# Antibody Fv Variants Against a Spo0A Homolog from *Natranaerobius*

The target was the stage 0 sporulation protein A homolog from *Natranaerobius*, possibly a single domain of it. Everything reported here, structures and outcomes alike, was computed by a structure prediction model and has not been tested at the bench. Residues are numbered sequentially along each chain, with HC for the heavy chain and LC for the light chain.

Target sequence: MKGRILVVDDQAGIRMLIKEVLELESHQVETVSTGEDFFNLLKQDDYDFMIVDLLLPGYAGSELLTELNKYASLSKAMVISGIGCPETREKVKKQGVADYMEKPFDLQTLKEKVQRSLEQITA

Starting antibody, the first parent: VH: EVQLVESGGGLVQPGGSLRLSCAASGFTYSDYFSHWVRQAPGKGLEWVASIFTILGRTSYADSVKGRFTISADTSKNTAYLQMNSLRAEDTAVYYCAREDFWNTDDRDTLYWGQGTLVTVSS VL: DIQMTQSPSSLSASVGDRVTITCRASQSVYYGVAWYQQKPGKAPKLLIYSNSNLQSGVPSRFSGSRSGTDFTLTISSLQPEDFATYYCQQESDYRWTFGQGTKVEIK

This is the structural model for those sequences.
């Protein structure tokens, strides 16, 4: 299952890593570094899946997910977050996100979580 | 304490070669971007090359493509710039910069060295 | 192949003035623009990343904004220590592109 994926993270290395890895799996990946650009693209286009950093400047904790839910189902989103936020993991899962992944993450795990999530959305 | 230290600069004749090193210390992760940026005397900043160590992906400015090679030895926390077929216009201070990306709770992810001078002159 | 056209190339201003420096990208930039300060003999210092985010330890008189392909660095009240050259920088396809620089001189 291949999808059109939008990624937001303010760290260039994360954006480029995710984009390169998922494009090798034949997904269409667009990346942005700010919440403003993320939501501007969501207003213009449809995406099958989103990968969202919780520590995006300008948004407090899960505030980004509350805003995202105005445009798309959170079941189309995977959250990435830093180490040591287990309370955050449970909180965002209760909001209905497809998956949660901590940094640093394994590249095979990234591929598998995205593929599994896309299969569940379309099944 | 985090440090980047460039070395390997000096005086070289046109057509010659130099290898610059960027030694890093105090960093937690071995996955990063390494960048070289140069500044000719009295001029602005010019990006030269980058390497993304986890994927081995390299990129070069058109002005140096085919003459310069960026590499990294992550086991030594050191990036290199091999400069061949040097020209007078390559005269500049060369800075290395390092961009980490696993540091999720700290926005200080971009670091610069002090620079090393390369002079290409007869 | 994104080009960054920075203006002005230099300016003179007094302490307390509001200073505005602009970069224009030749096409849309979704990876954000960074702004750097450089003083003579020193490495560049990151001020702003991702268009408007203030780097740790940078005074709040510095701000960045975006309108379409125009990116702006603003110093709300110029201080004597702000005498420096400023550069915008974009990132695309593992490449960095700097603007030409703006030298800020204190009258």
């Amino acid at each position: 299952m291949k999808g059109r994926i939008l990624v937001v993270d303010d760290q260039a290395g994360i954006r480029m890593l995710i984009k390169e890895v998922l494009e090798l799996e034949s997904h269409q990946v667009e990346t942005v570094s700010t919440g403003e650009d993320f939501f501007n693209l969501l207003k213009q286009d449809d995406y099958d899946f989103m990968i969202v950093d919780l520590l995006l400047p300008g948004y407090a904790g899960s505030e980004l997910l509350t805003e995202l839910n105005k445009y798309a189902s959170l079941s189309k989103a995977m959250v990435i977050s830093g180490i040591g936020c287990p309370e955050t993991r449970e909180k965002v899962k209760k909001q209905g996100v497809a998956d949660y992944m901590e940094k640093p993450f394994d590249l095979q795990t990234l591929k598998e979580k995205v593929q599994r999530s896309l299969e569940q959305i379309t099944a | 304490e985090v440090q980047l230290v460039e070395s390997g600069g000096g005086l070289v004749q046109p057509g010659g070669s130099l290898r610059l090193s960027c030694a890093a210390s105090g960093f937690t992760y071995s996955d990063y971007f390494s960048h070289w940026v140069r500044q000719a005397p009295g001029k602005g900043l010019e990006w030269v090359a980058s390497i993304f160590t986890i994927l081995g992906r390299t990129s070069y400015a058109d002005s140096v493509k085919g003459r310069f090679t960026i590499s990294a030895d992550t086991s030594k926390n050191t990036a290199y710039l091999q400069m061949n077929s040097l020209r007078a216009e390559d005269t500049a201070v060369y800075y290395c910069a390092r961009e980490d990306f696993w540091n999720t709770d700290d926005r200080d992810t971009l670091y610069w060295g002090q620079g090393t001078l390369v002079t290409v002159s007869s | 192949d994104i080009q960054m056209t920075q203006s002005p190339s230099s300016l003179s201003a007094s302490v307390g003035d509001r200073v505005t420096i602009t970069c224009r990208a030749s096409q849309s930039v979704y990876y954000g623009v960074a702004w750097y300060q450089q003083k003579p003999g020193k490495a560049p210092k990151l001020l702003i990343y991702s268009n408007s985010n203030l780097q740790s330890g940078v005074p709040s008189r510095f701000s960045g904004s975006r309108s379409g392909t125009d990116f702006t660095l603003t110093i709300s009240s110029l201080q004597p220590e702000d005498f420096a050259t400023y550069y915008c920088q974009q990132e695309s396809d593992y490449r960095w592109t700097f603007g030409q620089g703006t030298k800020v001189e204190i009258k």

## LC S50E, LC N53R and LC Y94K

Swap in LC S50E, N53R and Y94K together, and the binder was predicted to end up much weaker. The parent was kept. In it, S50 (CDR-L2) lay lightly against target D10, S33 and T34, N53 (CDR-L2) rested on target P57, and Y94 (CDR-L3) covered target M16 and E20 while hydrogen-bonding to E20. The candidate had no reliable predicted placement, so its new contacts cannot be read. One plausible contributor is S50E, which would bring a negative charge close to acidic D10, but the three mutations were not separated.

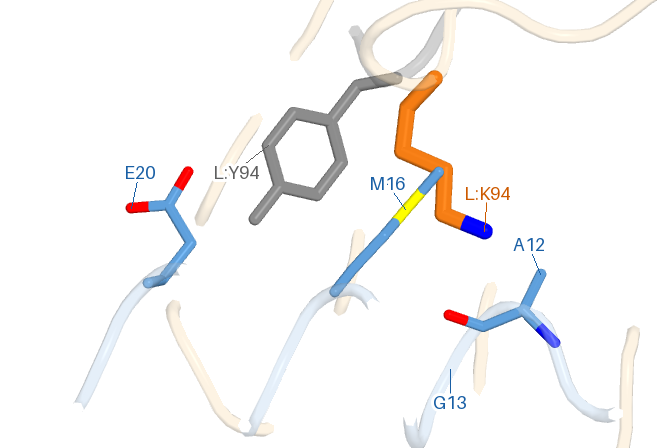
The old side chain (gray) and the new one (orange) for LC Y94K, with the variant laid onto the earlier design's pose and target residues A12, G13, M16 and E20 in blue. The close-ups each come from a single predicted structure, whose polar contacts are dashed; the text goes by what most predictions agree on, which may be fewer bonds.

## HC R107K

The HC R107K variant was predicted to keep the affinity of the parent, which was retained. R107, in CDR-H3, formed a salt bridge with target D10. Lysine carries the same positive charge, yet K107 made no steady contact with the target. Since losing the salt bridge cost nothing noticeable, it probably contributed little to the predicted binding.

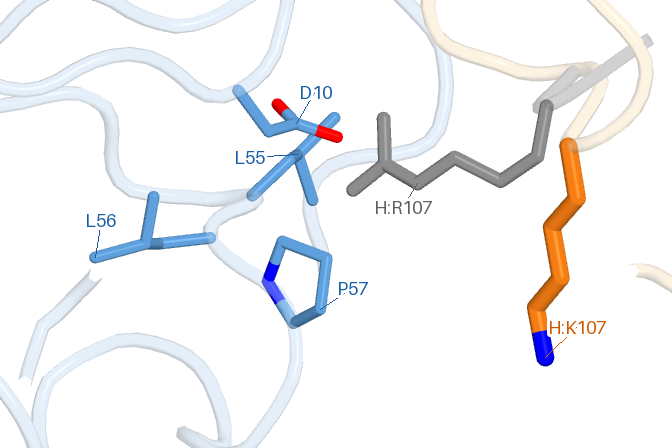
Close-up of HC R107K with target residues D10, L55, L56 and P57.

## HC L55F, HC N103H and LC E91Y

HC L55F, HC N103H and LC E91Y were evaluated together for their effect on binding to the target, and the predicted call was strongly unfavorable. The parent stood. Its L55 (CDR-H2) packed against target L17 and E20, N103 (CDR-H3) made a hydrogen bond through its backbone to target Q11, and LC E91 (CDR-L3) lay against target M16. No trustworthy pose was available for the candidate. Phenylalanine is bulkier than leucine and may have fitted poorly beside L17 and E20, though either of the other mutations could also be responsible.

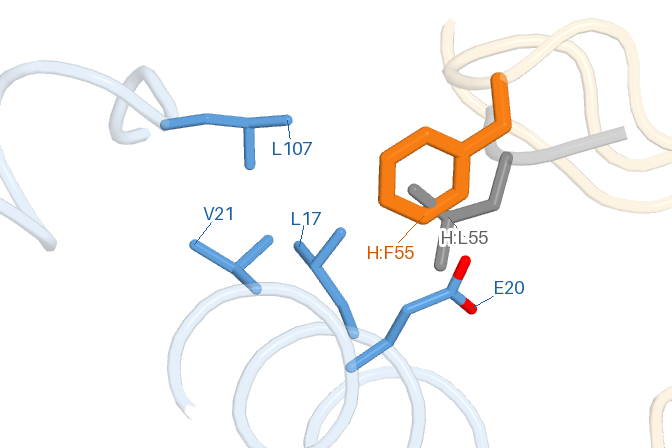
Close-up of HC L55F with target residues L17, E20, V21 and L107.

## HC Y29W, LC E91R and LC Y94D

With HC Y29W, LC E91R and LC Y94D introduced, the predicted affinity of the binder for the target fell sharply, and the parent was unchanged. Y29 (CDR-H1) had only grazed target I83 and P104. E91 lay against target M16, and Y94 packed on M16 and E20 with a hydrogen bond to E20. The candidate's own contacts could not be modelled with confidence. Aspartate at position 94 would replace a large aromatic ring with a small negative charge next to acidic E20, a likely but unproven source of part of the loss.

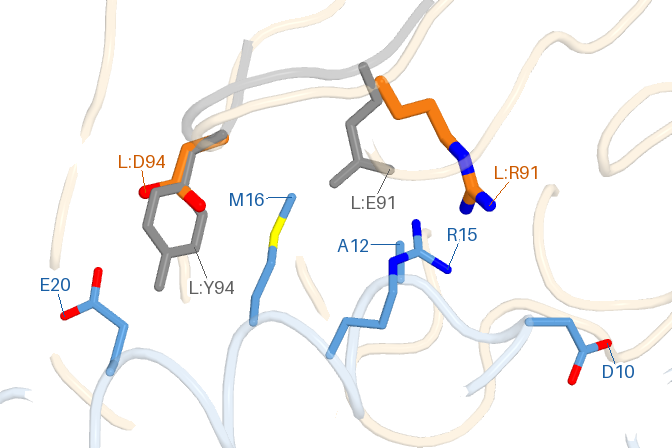
Close-up of LC Y94D and LC E91R, with the variant laid onto the earlier design's pose and target residues D10, A12, R15, M16 and E20.

## HC Y29M, HC L55Y and HC F101S

Swap in HC Y29M, L55Y and F101S, and the binder was predicted to end up much weaker, so none of the three was carried forward. Y29 touched target I83 and P104 only lightly, and L55 packed on target L17 and E20. F101, in CDR-H3, packed on target G13 and I14 and also made a backbone hydrogen bond to Q11. The new arrangement was too uncertain to interpret. Serine is small and polar, so it probably could not replace the nonpolar surface that F101 offered to I14, but the separate effects remain unknown.

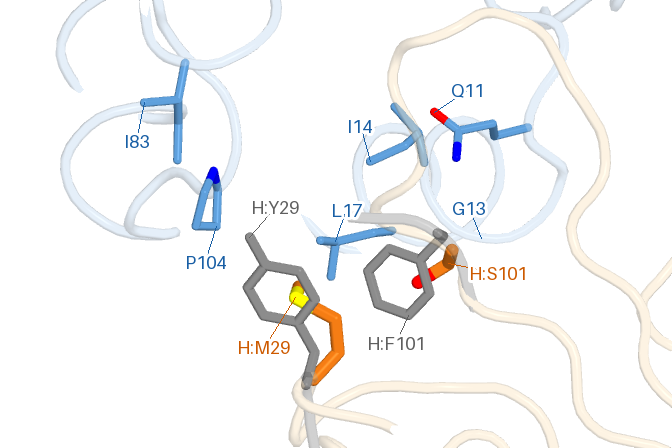
Close-up of HC F101S and HC Y29M, with the variant laid onto the earlier design's pose and target residues Q11, G13, I14, L17, I83 and P104.

## HC W102V, HC T109Q and LC N53V

The variant carrying HC W102V, HC T109Q and LC N53V was predicted to lose affinity for the target, and the parent was kept. W102 (CDR-H3) had spread over target I14, L17, K103, P104 and F105, whereas V102 only brushed Q11 and I14. T109 (CDR-H3) lost its slight contact with Q11 on becoming glutamine, while V53 still rested on P57 as N53 had. Nearby, N103 gained contacts with P104 and F105, but T104 left G82 and K103. The much smaller valine side chain offers a reasonable explanation for the loss, although the mutations were tested together.

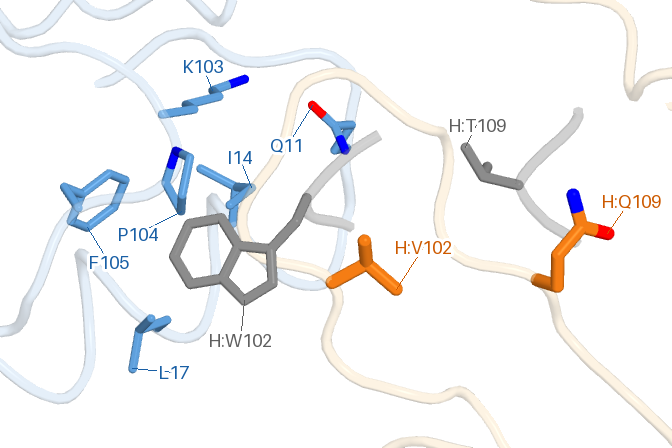
Close-up of HC W102V and HC T109Q with target residues Q11, I14, L17, K103, P104 and F105.

## HC F33M, HC D108N and LC N53F

HC F33M, HC D108N and LC N53F were evaluated for their effect on binding to the target, and the predicted call was favorable. All three were carried forward in a new parent. F33 (CDR-H1) had packed on target G13 and M16, and M33 kept both contacts while adding A12. D108 (CDR-H3) had no steady contact, whereas N108 hydrogen-bonded to target D10. F53 stayed on P57, as N53 had. Removing a negative charge near D10 may have helped, but the gain cannot be assigned to any one mutation.

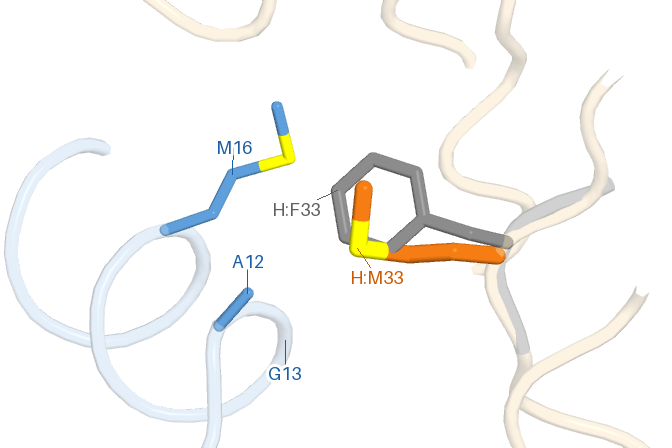
Close-up of HC F33M with target residues A12, G13 and M16.

## HC I54L

With HC I54L introduced, the predicted affinity of the binder for the target held steady, and the parent stayed in place. I54, in CDR-H2, packed on target L17; L54 did the same and also reached L107. Elsewhere, R107 came to rest on P57, while T104 lost a hydrogen bond to the backbone of I83 and LC Y31 lost its backbone hydrogen bond to S33. Isoleucine and leucine are similar in size and equally nonpolar, which probably explains why the exchange mattered so little.

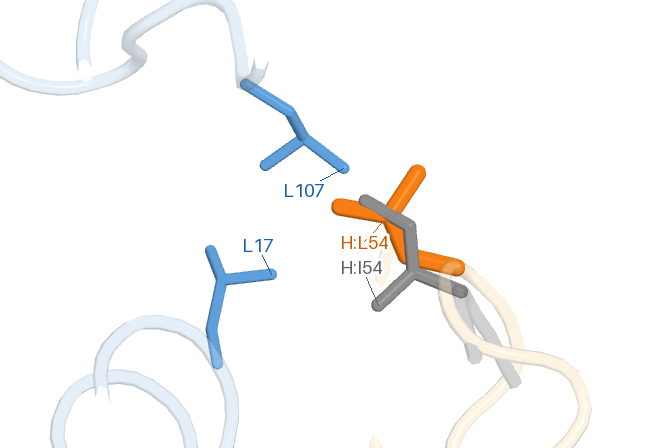
Close-up of HC I54L with target residues L17 and L107.

## HC T104S

Swap in HC T104S, and the binder was predicted to end up binding just like the parent, which was retained. T104 (CDR-H3) had packed on target G82 and hydrogen-bonded to the backbone of I83. S104 kept only light contact with L55, G82 and I83. The two side chains differ by one methyl group, and the unchanged outcome suggests that neither this methyl nor the lost hydrogen bond carried much weight.

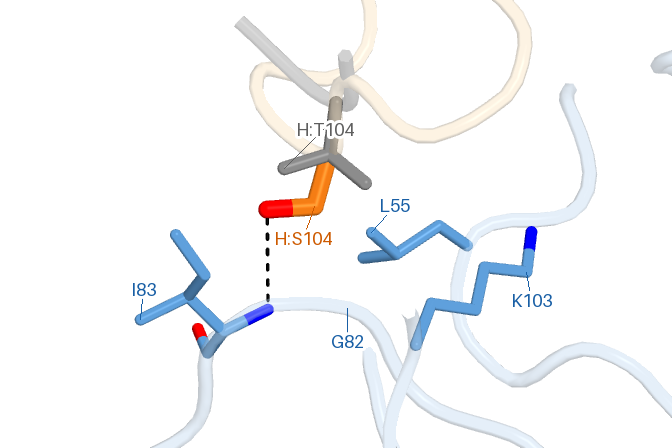
Close-up of HC T104S with target residues L55, G82, I83 and K103.

## HC E99L

The HC E99L variant was predicted to lose affinity for the target, and the parent was kept. Both E99 and L99, in CDR-H3, made only a slight contact with target A12. The mutation exchanged a charged side chain for a nonpolar one, but the listed contacts do not explain the loss. Because this mutation was tested alone, the preference for glutamate over leucine can at least be assigned to this position.

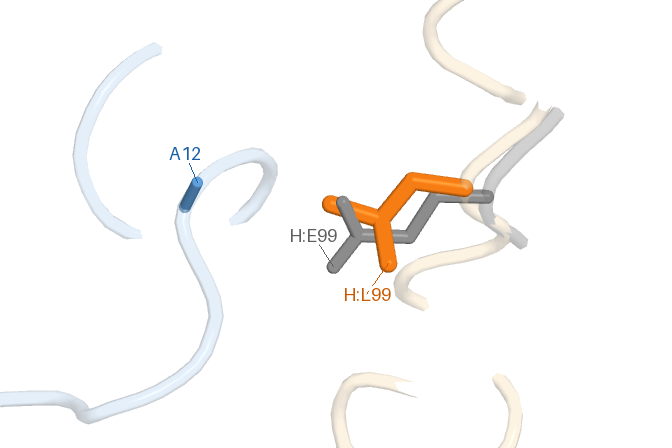
Close-up of HC E99L with target residue A12.

## HC T104S, LC Y31S and LC N51T

HC T104S, LC Y31S and LC N51T were evaluated together for their effect on binding to the target, and the predicted call was favorable. All three entered the new parent. S104 again touched the target only lightly. LC Y31 (CDR-L1) had packed on target R15, T31 and V32, with hydrogen bonds to T31 and S33; S31 kept just one backbone hydrogen bond, to R15. Position 51 (CDR-L2) made no steady contact before or after. Nearby, LC Y49 and S50 gained hydrogen bonds to D10. T104S had been neutral alone on the same parent, so the gain probably came from the light-chain mutations or from the combination. The smaller serine may have allowed the light chain to settle differently.

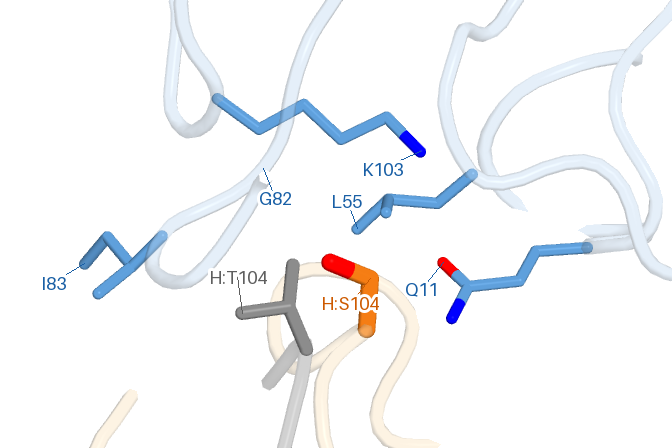
Close-up of HC T104S with target residues Q11, L55, G82, I83 and K103.

## LC G32A

With LC G32A introduced, the predicted affinity of the binder for the target rose, and A32 was carried into the new parent. G32, in CDR-L1, had grazed target S33; A32 touched both S33 and R15, still lightly. Larger changes appeared elsewhere. HC E99 now packed on A12 and hydrogen-bonded to its backbone, and LC Y30 hydrogen-bonded to E30, while HC I54 left L17 and LC Y49 lost its hydrogen bond to D10. The single added methyl group makes too little contact to account for the gain directly, so any benefit was probably indirect.

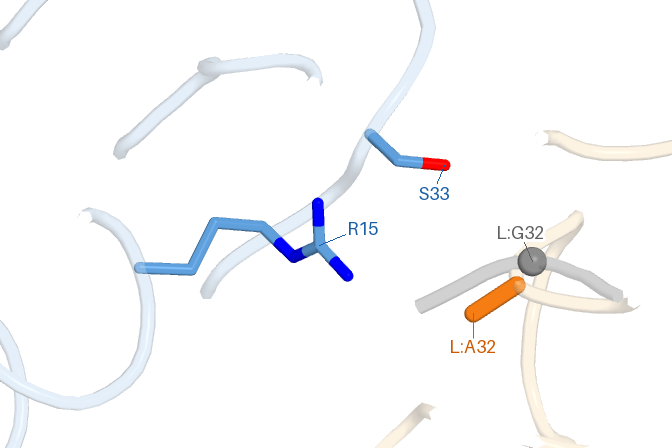
Close-up of LC G32A with target residues R15 and S33.

## HC T109L, LC S31V and LC S92I

Swap in HC T109L, LC S31V and LC S92I, and the binder was predicted to end up weaker. The parent was kept. In it, LC S31 hydrogen-bonded to target D37 through both its backbone and its side chain, whereas V31 made no steady contact. HC T109 and LC S92 (CDR-L3) lost their slight contacts with Q11 and M16. HC E99 also lost its contacts with A12 and G13, although HC I54 regained L17. Valine's side chain cannot hydrogen-bond, which may account for some of the loss, but the three mutations were not tested apart.

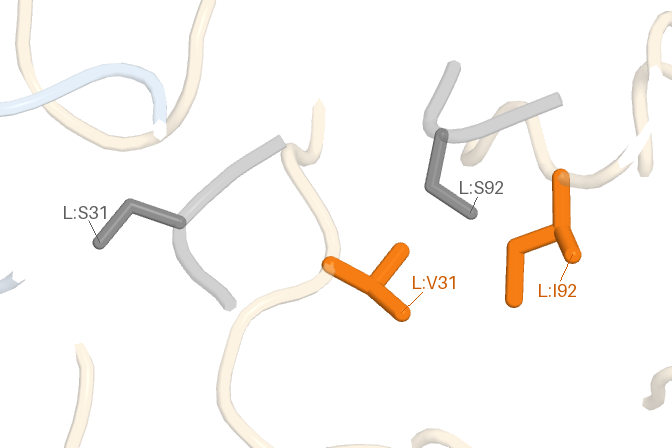
Close-up of LC S31V and LC S92I, with the old binder laid onto the new pose and no target residue close enough to be drawn.

## HC T109S, LC E91D and LC Y94L

The variant with HC T109S, LC E91D and LC Y94L was predicted to keep the affinity of the parent, which was not replaced. S109 touched Q11 as lightly as T109 had, and D91 still brushed A12 and M16. L94 packed on M16 just as Y94 did. Leucine is nonpolar like much of the tyrosine ring, so it was probably an adequate partner for M16.

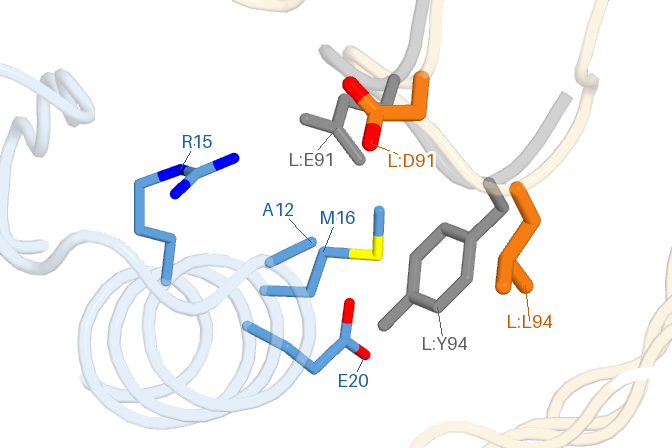
Close-up of LC E91D and LC Y94L with target residues A12, R15, M16 and E20.

## The Final Design

The best design overall was the parent established with LC G32A. It carried HC F33M, T104S and D108N, and LC Y31S, G32A, N51T and N53F, and was predicted to bind far more strongly than the starting antibody.

Final sequence: VH: EVQLVESGGGLVQPGGSLRLSCAASGFTYSDYMSHWVRQAPGKGLEWVASIFTILGRTSYADSVKGRFTISADTSKNTAYLQMNSLRAEDTAVYYCAREDFWNSDDRNTLYWGQGTLVTVSS VL: DIQMTQSPSSLSASVGDRVTITCRASQSVYSAVAWYQQKPGKAPKLLIYSTSFLQSGVPSRFSGSRSGTDFTLTISSLQPEDFATYYCQQESDYRWTFGQGTKVEIK

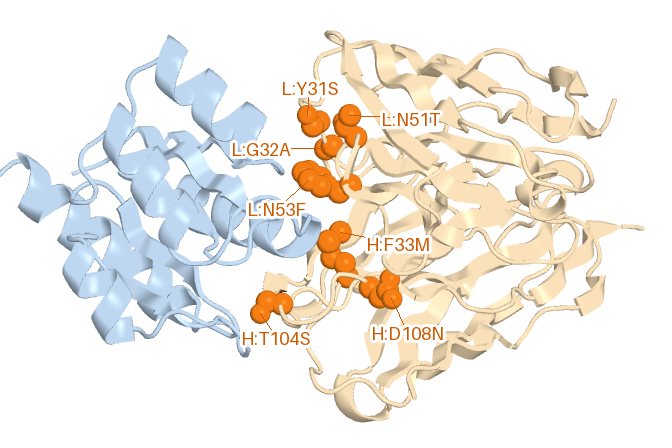
The whole final complex, with the target in pale blue, the binder in pale orange and the side chains that differ from the start shown as orange spheres.

## What This Target Wants from a Binder

The predictions favored a nonpolar heavy-chain core. W102 covered target I14, L17, P104 and F105, and F101 covered G13 and I14; replacing either with a small residue accompanied a loss, though always alongside other mutations. Leucine suited HC 55, next to L17 and E20, while both aromatic replacements appeared in failed combinations. Methionine served well at HC 33, and HC 54 accepted either isoleucine or leucine.

Polar positions were more particular. Glutamate was favored over leucine at HC 99, the clearest such preference because it was tested alone. Serine at LC 31 hydrogen-bonded to D37 in the final design, and tyrosine and valine there belonged to weaker combinations. Alanine was favored over glycine at LC 32, also in isolation. HC 104 and HC 107 tolerated conservative changes.

At LC 94, a nonpolar surface against M16 seemed sufficient, since leucine was tolerated, whereas lysine and aspartate both appeared in failed combinations. A nonpolar residue at LC 53 could rest on P57. The predictions also advise caution in adding acidic side chains near target D10 and E20, though no such mutation was tested alone.